The target was bacterial large ribosomal subunit protein bL17: MRHQKHKYRIGNGPAHRVSLMKNLAIEVIDHGKIKTTVTKCKAIKPYVEKLITIAKEDTVANRRLAFKKLNNKEAVQKLFTDVAPKFKDRNGGYTRIMKMADARVGDNAPMAYIALVD

The starting antibody Fv, numbered sequentially along each chain, was: VH: QVQLVQSGGEVKKPGASVKVSCKASGYTDRGGKISWVRQAPGQGLEWMGWILPHNGITKYAQKVQGRVSMTIDTHTSTANMELRSLRSDDTAVYYCAKEIRRFLSSEGPRRRDVWGQGTTVTVSS VL: DVVMTQSPLSLPVTLGQPASISCRSSQSLRNSNYTNNLSWFQQRPGQSPRRLIYKGSNRDSGVPDRFSGSGSGTDFTLKISRVEAEDVGVYYCMQDTLSTYTFGGGTKVEIK

Here is the predicted structure of the unmutated complex.
């Protein structure tokens, strides 16, 4: 068992956090940019960037690995055909977090965008 | 900005082949598909196929399967579509098209398509 | 083999009035992400086509907000809230399920 090097905790337990991570990553892949809390943006940034790194080499093994992380065949297809090819000549830094001035109404959570870099 | 410039119009006889080129200029990326669409005189749009720029994988419409080849030359940023064994009902304007997406912006994700100007192919005896 | 059926074939409209174009597919265009694989295109006279709407309801960049797409599954509608002279042309729906594309037959919009 390896120690977890995780700086940010989101969700209400391990299974809920895994499902939330998949859903947020799918949204970034599908829409290119999402708005959520700063904490969630910071948590999903390494997750999405690892997926992009995996997808830079299009193999059956890498598609299976990405599917394990996303559990969504359309998102895997978009990752490999639409997203990762844009970053062929780039090593890392595939996303950017842009903090917003306004907090979320209700619980005052700090908000940000996370977006794929052009 | 991004432009797709196609080769000039051609007149061909039945049984011949035609090759239409589509050169990208301006900002482009390796993501997405380059699609080929044709339009016979007075008719609607008909999809012929697409090619993925990053790996050259193609998908062809059933109607033209076996007669069409799509390629891309990444050095010149030029997509090519060849249609063989031409018939009179292949007379049409042939278009190439590509989706452009930009993500890093305060305005949110931007999507638009870019189309070539069209290439008229006339097949007559 | 997805069949796309548009109606009407011809739509004469009065400037400033709304217009509505229907598109029906022979099978559901809803994907596993609960989005619809349906686009709308405009072709003005003498011009190349231009996409207006993708995924059923999302406007392309630079498309005026008088254009809206709605519907789900097999039935889709493109609406123009107030027709302008520049909206004359032929409108096509298109599906992109299973990585193949199919256009509808087109709807010609013209000013009365």
């Amino acid at each position: 068992m390896r120690h977890q090097k995780h700086k940010y905790r989101i969700g209400n337990g391990p299974a809920h956090r895994v499902s939330l991570m998949k859903n947020l990553a799918i949204e970034v892949i599908d829409h290119g940019k999402i708005k959520t809390t700063v904490t969630k943006c910071k948590a999903i940034k390494p997750y999405v960037e690892k997926l992009i790194t995996i997808a830079k080499e299009d193999t059956v093994a890498n598609r299976r690995l990405a599917f394990k992380k996303l559990n969504n065949k359309e998102a895997v297809q978009k990752l490999f055909t639409d997203v990762a090819p844009k970053f062929k000549d780039r090593n890392g830094g595939y996303t950017r977090i842009m903090k917003m001035a306004d907090a979320r109404v209700g619980d005052n959570a700090p908000m940000a965008y996370i977006a794929l870099v052009d | 900005q991004v432009q797709l410039v196609q080769s000039g119009g051609e007149v061909k006889k039945p049984g011949a082949s035609v090759k239409v080129s589509c050169k990208a200029s301006g900002y482009t990326d390796r993501g997405g598909k380059i699609s080929w669409v044709r339009q016979a005189p007075g008719q609607g749009l008909e999809w012929m196929g697409w090619i993925l720029p990053h790996n050259g994988i193609t998908k062809y419409a059933q109607k033209v399967q076996g007669r069409v080849s799509m390629t891309i030359d990444t050095h010149t940023s030029t997509a090519n579509m060849e249609l063989r064994s031409l018939r009179s009902d292949d007379t049409a304007v042939y278009y190439c098209a590509k989706e452009i997406r930009r993500f890093l912006s305060s305005e949110g994700p931007r999507r638009r398509d870019v189309w070539g100007q069209g290439t008229t192919v006339t097949v007559s005896s | 083999d997805v069949v796309m059926t548009q109606s009407p074939l011809s739509l004469p409209v009065t400037l400033g009035q709304p217009a509505s174009i229907s598109c029906r597919s022979s099978q559901s265009l809803r994907n596993s992400n609960y989005t619809n694989n349906l686009s709308w295109f405009q072709q003005r006279p003498g011009q190349s086509p231009r996409r207006l709407i993708y995924k059923g309801s999302n406007r392309d960049s630079g498309v005026p907000d008088r254009f809206s797409g709605s519907g789900s599954g097999t039935d889709f509608t493109l609406k123009i809230s107030r027709v302008e002279a520049e909206d004359v042309g032929v409108y096509y729906c298109m599906q992109d399920t299973l990585s193949t594309y199919t256009f509808g037959g087109g709807t010609k919009v013209e000013i009365k």

All structures and binding changes described here were predicted by computation, not measured.

## Trial 1: light Arg30

Under light p.Arg30Leu, predicted affinity hardly moved, and arginine stayed. Neither side chain at this CDR-L1 position made steady contact with the target. Heavy Arg102 stopped packing against target Asp118, at no apparent cost.

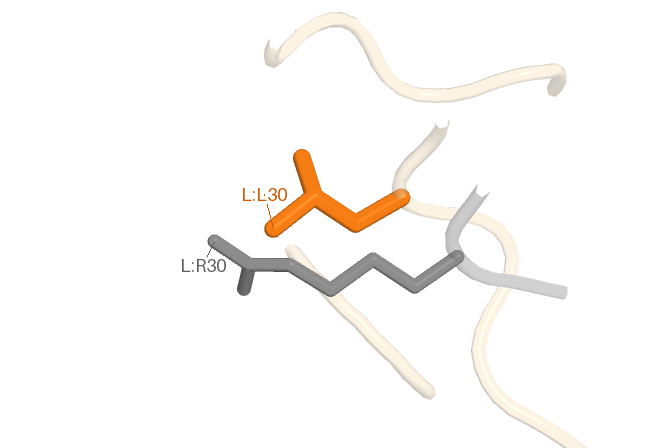
Light p.Arg30Leu, old side chain gray and new orange, with no target residue (blue in other close-ups) near enough to draw. In every panel, a dashed line is a polar contact in that particular model; a bond that most other predictions lack is treated as absent in the text.

## Trial 2: heavy Phe103

For the heavy p.Phe103Tyr variant, modelled affinity held about steady, and the edit was not kept. Tyrosine preserved this CDR-H3 residue's packing against target Gly32 and Leu116 and its backbone hydrogen bond to target Asp118. It lost contact with target Lys86, while heavy Arg101 gained a salt bridge to target Asp82. The site seemed to accept either aromatic ring.

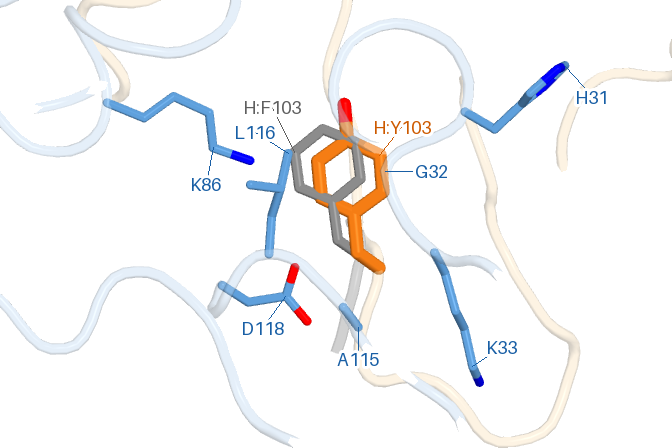
Heavy p.Phe103Tyr with target Gly32, Lys86, Leu116 and Asp118.

## Trial 3: heavy Leu104

The predicted affinity with heavy p.Leu104Val trailed that of the best design so far, so leucine remained. From CDR-H3, it had rested against target Met98 and Val117, its backbone hydrogen-bonded to target Asp118. The variant could not be placed confidently. Valine, shorter and branched nearer the backbone, may have reached this hydrophobic patch poorly.

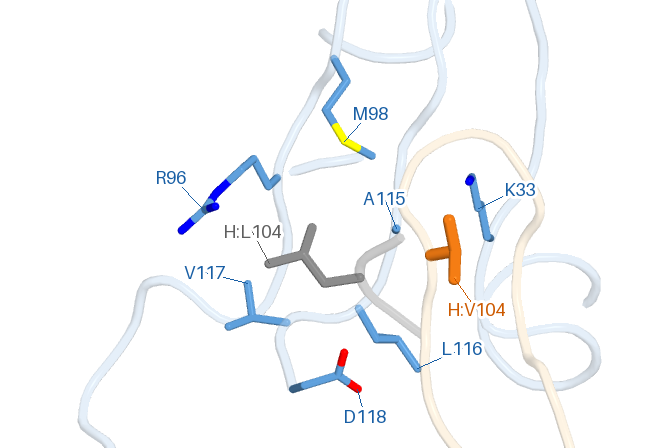
Heavy p.Leu104Val laid onto the earlier pose, with target Met98, Val117 and Asp118.

## Trial 4: heavy Ser105

Heavy p.Ser105Glu was computed to weaken binding and was dropped. This CDR-H3 serine had no stable partner on the target, and the variant, with its longer, charged side chain, had no reliable pose. The contacts did not explain the loss.

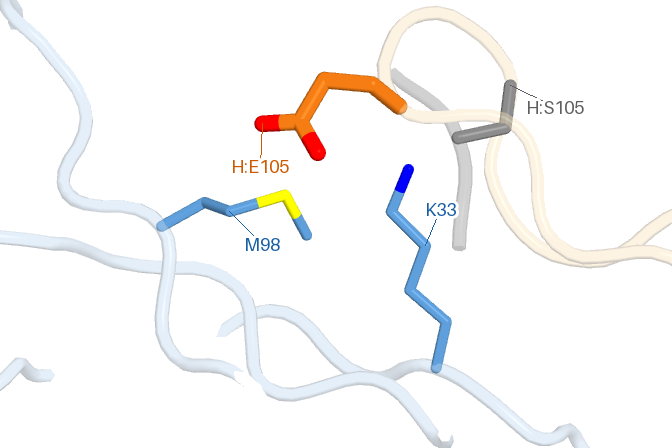
Heavy p.Ser105Glu laid onto the earlier pose, with target Lys33 and Met98.

## Trial 5: heavy Gly32 and Leu52

Under heavy p.Gly32Asn and heavy p.Leu52Ser, predicted affinity moved downward, and neither was kept. Both original residues had engaged target Thr81, the CDR-H1 glycine through a backbone-to-backbone hydrogen bond and the CDR-H2 leucine through packing. The variant's placement was uncertain. Asparagine might have crowded that close approach, or serine might have left a gap, but their effects could not be separated.

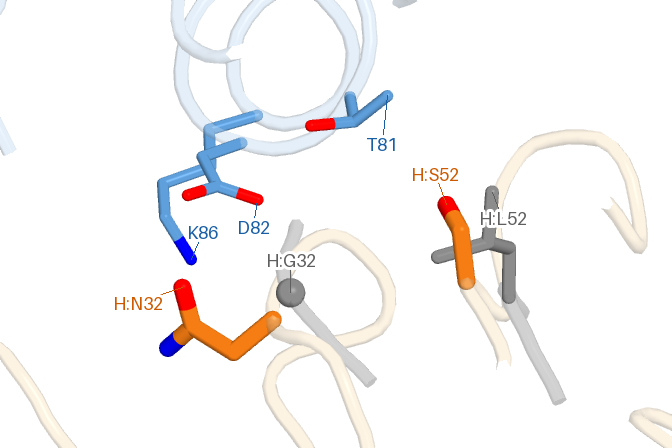
Heavy p.Gly32Asn and p.Leu52Ser with target Thr81, Asp82 and Lys86.

## Trial 6: light Asn33

For the light p.Asn33Leu variant, predicted affinity improved, making it the best design so far. This CDR-L1 position traded a hydrogen bond to target Asn72 for packing against target Asp30, Glu74 and Lys78. Charged side chains have nonpolar carbon stems, which plausibly suited leucine. Meanwhile, the backbone of light Ser32 picked up a hydrogen bond to target Asn72, and light Leu98 met target Glu74 and Gln77.

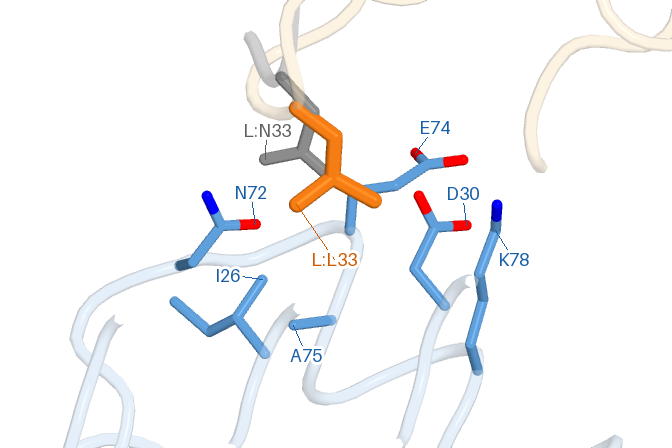
Light p.Asn33Leu with target Asp30, Asn72, Glu74 and Lys78.

## Trial 7: heavy Leu52

The modelled affinity conferred by heavy p.Leu52Lys roughly equalled that of the best design so far, and leucine stayed. Lysine still lay against target Thr81 and added a hydrogen bond to it, but brought positive charge near target Arg63. Gain and repulsion may have cancelled.

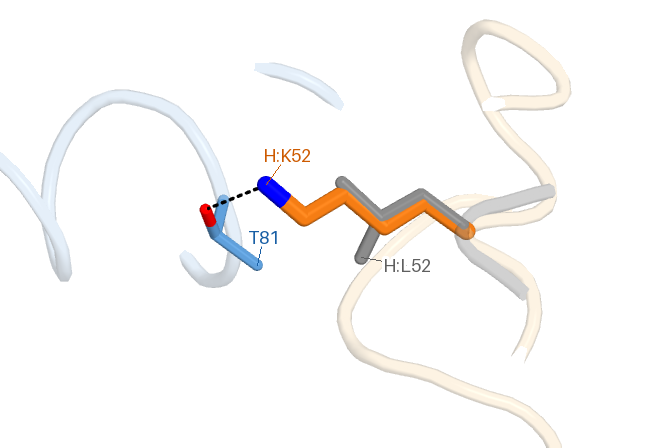
Heavy p.Leu52Lys with target Thr81.

## Trial 8: heavy Arg30

For heavy p.Arg30Leu, the computation gave weaker binding, and the edit was discarded. The CDR-H1 arginine had touched target Pro85 and formed a salt bridge with target Asp89, despite lying near target Lys88. Leucine found no steady contact. Nearby, heavy Asp29 lost its salt bridge to target Lys86 and heavy Gly32 its hydrogen bond to target Thr81, suggesting that the loop had shifted.

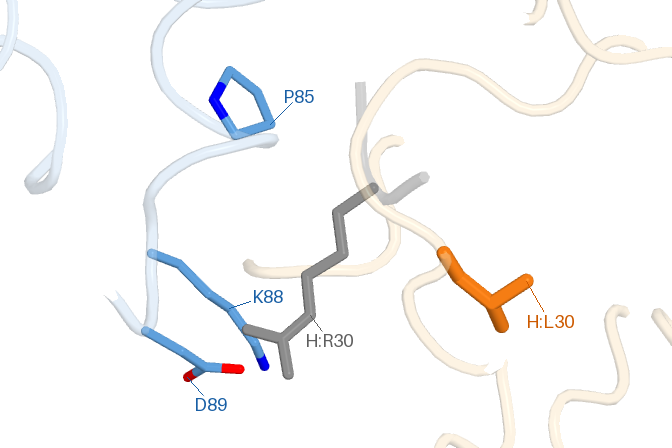
Heavy p.Arg30Leu with target Pro85, Lys88 and Asp89.

## Trial 9: heavy Gly31

Under heavy p.Gly31Ala, predicted affinity rose, and the edit joined light Leu33 in the best design so far. The CDR-H1 glycine had only grazed target Thr81, Asp82, Pro85 and Lys86, whereas alanine packed against target Asp82 and Lys86. Its methyl group probably filled a small space along this helical surface. The gain came even though light Leu98 lost its recent contacts.

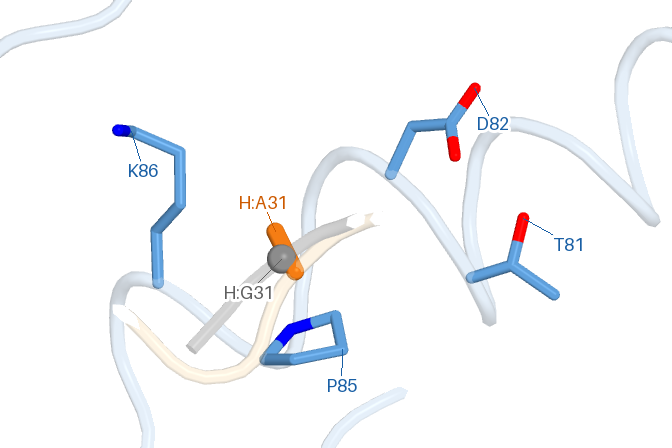
Heavy p.Gly31Ala with target Thr81, Asp82, Pro85 and Lys86.

## Trial 10: heavy Pro109

For the heavy p.Pro109Asn variant, computed affinity was essentially unchanged, so proline remained in CDR-H3. Packing against target Lys33 gave way to a hydrogen bond with the backbone of target His31, apparently an even exchange.

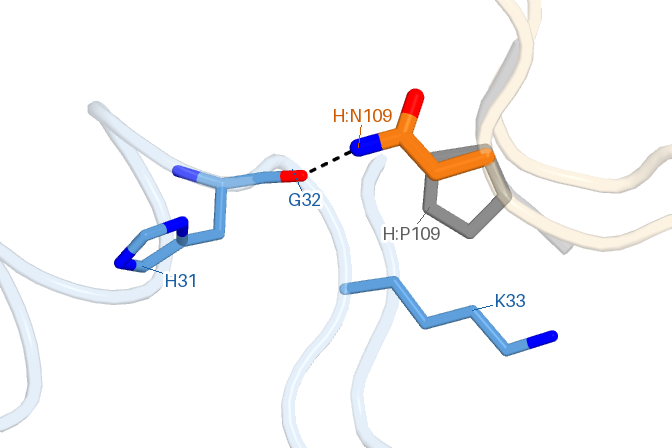
Heavy p.Pro109Asn with target His31, Gly32 and Lys33.

## Trial 11: heavy Phe103

The predicted affinity with heavy p.Phe103Arg fell far behind that of the best design so far, and the edit was rejected. Phenylalanine had nestled among target Gly32, Lys86, Leu116 and Asp118, but no dependable pose emerged with arginine. A flexible, positive side chain was probably a poor substitute for a nonpolar ring beside the target's leucine and lysine.

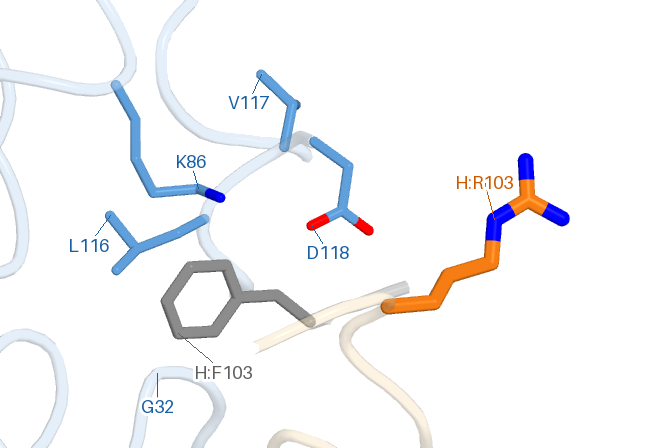
Heavy p.Phe103Arg laid onto the earlier pose, with target Gly32, Lys86, Leu116 and Asp118.

## Trial 12: heavy Phe103

Heavy p.Phe103Leu was computed to weaken binding and was not kept. Leucine retained the packing against target Gly32 and Leu116 and the backbone hydrogen bond, but no longer packed against target Lys86 or Asp118. Heavy Asp29 also lost its salt bridge. Since tyrosine had given up target Lys86 without penalty, the missing aromatic ring seemed a likelier cause than that contact alone.

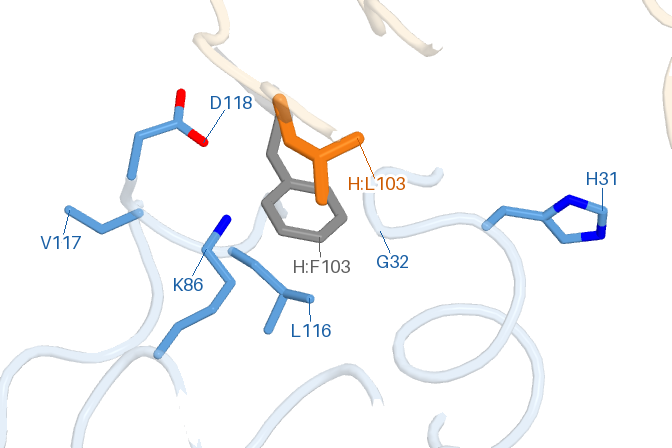
Heavy p.Phe103Leu with target Gly32, Lys86, Leu116 and Asp118.

## Trial 13: heavy Ala31 and light Ser32

Under heavy p.Ala31Tyr and light p.Ser32Lys, predicted affinity dropped sharply, and both were discarded. Alanine had fitted against target Asp82 and Lys86, and the CDR-L1 serine had hydrogen-bonded to target Asn72. The variant could not be positioned with confidence. Either larger side chain might have overfilled its site.

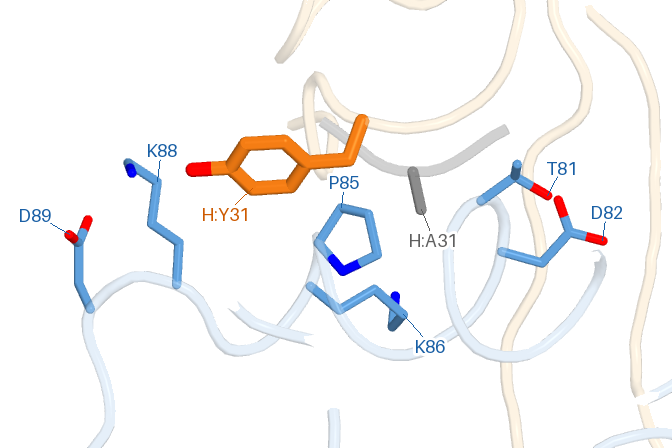
Heavy p.Ala31Tyr laid onto the earlier pose, with target Asp82, Pro85 and Lys86.

## Trial 14: heavy Arg30 and light Asn31

For the variant with heavy p.Arg30Asn and light p.Asn31Ser, modelled affinity improved, and both edits were carried forward. The heavy arginine had packed against target Pro85, which asparagine merely brushed. In CDR-L1, serine replaced packing against target Glu74 with a hydrogen bond, a natural role for a hydroxyl beside a carboxylate.

Light Leu33 gained a backbone hydrogen bond to target Glu74 and contact with target Ala75, and heavy Leu104 reached target Ala115. Light Leu33 and Lys55 both let go of target Asp30. The light loop may have settled more snugly, but neither edit could be credited alone.

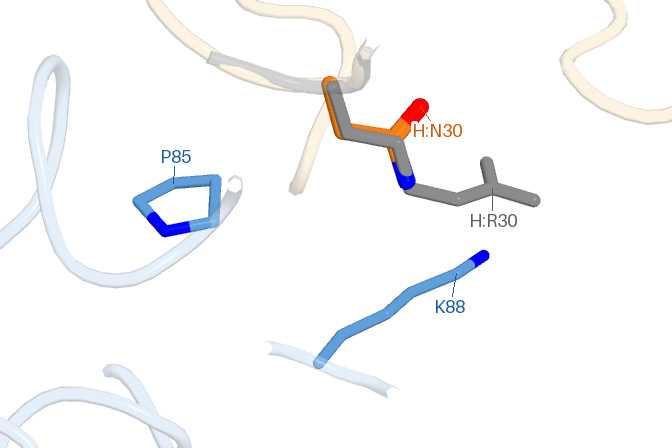
Heavy p.Arg30Asn with target Pro85 and Lys88.

## Trial 15: heavy Tyr27 and light Ser31

The affinity predicted for heavy p.Tyr27Leu with light p.Ser31Gly trailed that of the best design so far, and neither was retained. In CDR-H1, a marginal contact with target Lys86 disappeared. Glycine gave up serine's hydrogen bond to target Glu74, and light Tyr34 lost its hold on target Asp30 and Lys78. A looser CDR-L1 was a plausible cause, although the heavy edit could have contributed.

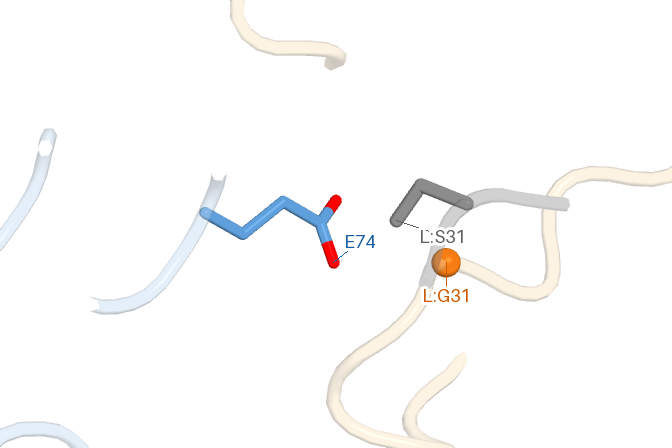
Light p.Ser31Gly with target Glu74.

## Trial 16: light Asn37

For light p.Asn37Tyr, the computation gave much weaker binding, so asparagine stayed. This CDR-L1 residue had scarcely reached target Glu74, whereas tyrosine hydrogen-bonded to target Asp30 and pressed against target Asp30, Glu74 and Lys78. However, hydrogen bonds vanished between light Ser31 and target Glu74, and between heavy His54 and the backbone of target Phe80. The bulky ring may have won its contacts by displacing the wider interface.

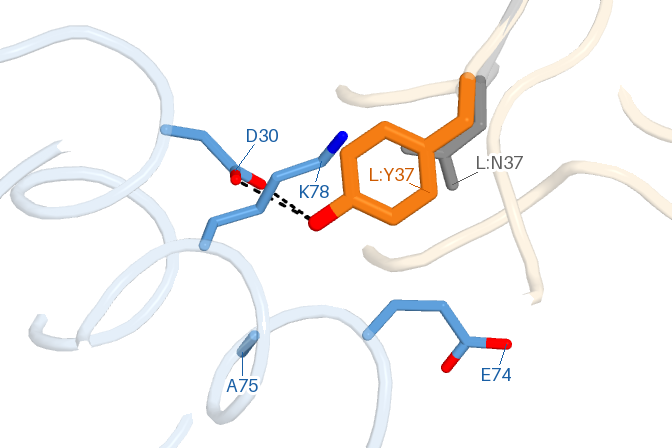
Light p.Asn37Tyr, the old binder laid onto the new pose, with target Asp30, Glu74 and Lys78.

## Trial 17: heavy Arg102 and light Asn37

Under heavy p.Arg102Ser and light p.Asn37Tyr, predicted affinity fell steeply, and both were dropped. The CDR-H3 arginine had only skimmed target Asp118, as the asparagine had target Glu74, and the variant had no trustworthy pose. Tyrosine alone had already been costly, so the serine's effect remained unknown.

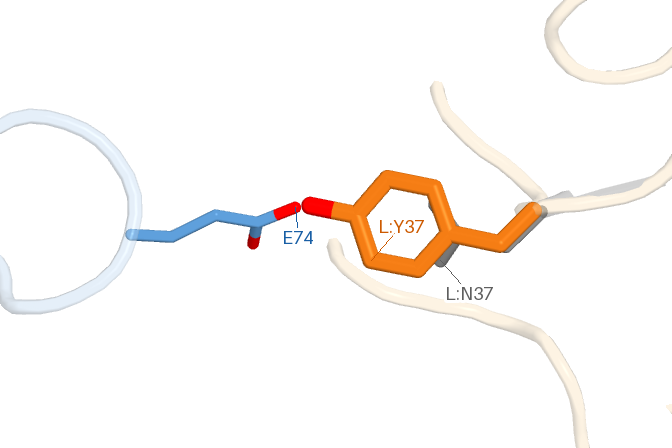
Light p.Asn37Tyr laid onto the earlier pose, with target Glu74.

## The final design

The overall best design carried heavy p.Arg30Asn and p.Gly31Ala with light p.Asn31Ser and p.Asn33Leu. It was predicted to bind far better than the start, with moderate confidence in its interface.

Its sequence was: VH: QVQLVQSGGEVKKPGASVKVSCKASGYTDNAGKISWVRQAPGQGLEWMGWILPHNGITKYAQKVQGRVSMTIDTHTSTANMELRSLRSDDTAVYYCAKEIRRFLSSEGPRRRDVWGQGTTVTVSS VL: DVVMTQSPLSLPVTLGQPASISCRSSQSLRSSLYTNNLSWFQQRPGQSPRRLIYKGSNRDSGVPDRFSGSGSGTDFTLKISRVEAEDVGVYYCMQDTLSTYTFGGGTKVEIK

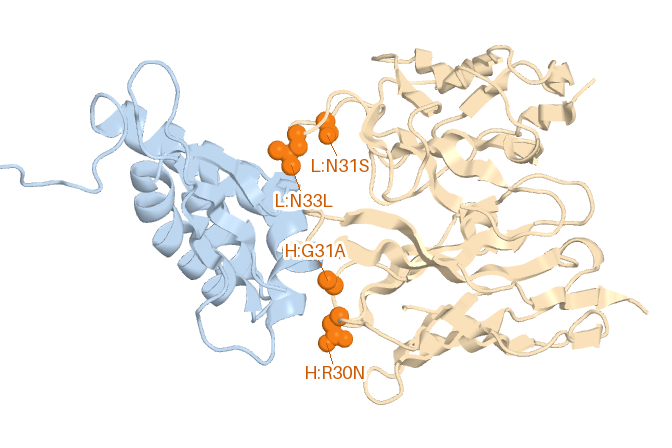
The final complex, target pale blue and binder pale orange, with side chains changed from the start as orange spheres.

## What the predictions favored

In CDR-H3, the predictions favored an aromatic ring at heavy 103 against target Gly32 and Leu116, and leucine at heavy 104 against target Met98, Ala115 and Val117, with both backbones bonded to target Asp118. Along target Thr81 to Lys86, they favored a small alanine at heavy 31, flanked by the salt bridge of heavy Asp29 and the backbone bond of heavy Gly32. Heavy 52 accepted leucine or lysine against target Thr81.

In CDR-L1, they favored nonpolar leucine at light 33 against target Glu74 and Lys78, surrounded by hydrogen bonds from light Ser31, Ser32 and Tyr34. Support for light Ser31 and heavy Asn30 came only from paired edits.

The single changes to avoid were leucine at heavy 30, arginine or leucine at heavy 103, valine at heavy 104, glutamate at heavy 105 and tyrosine at light 37. Overall, the predictions rewarded modest changes in fit that preserved the heavy chain's backbone hydrogen bonds to the target.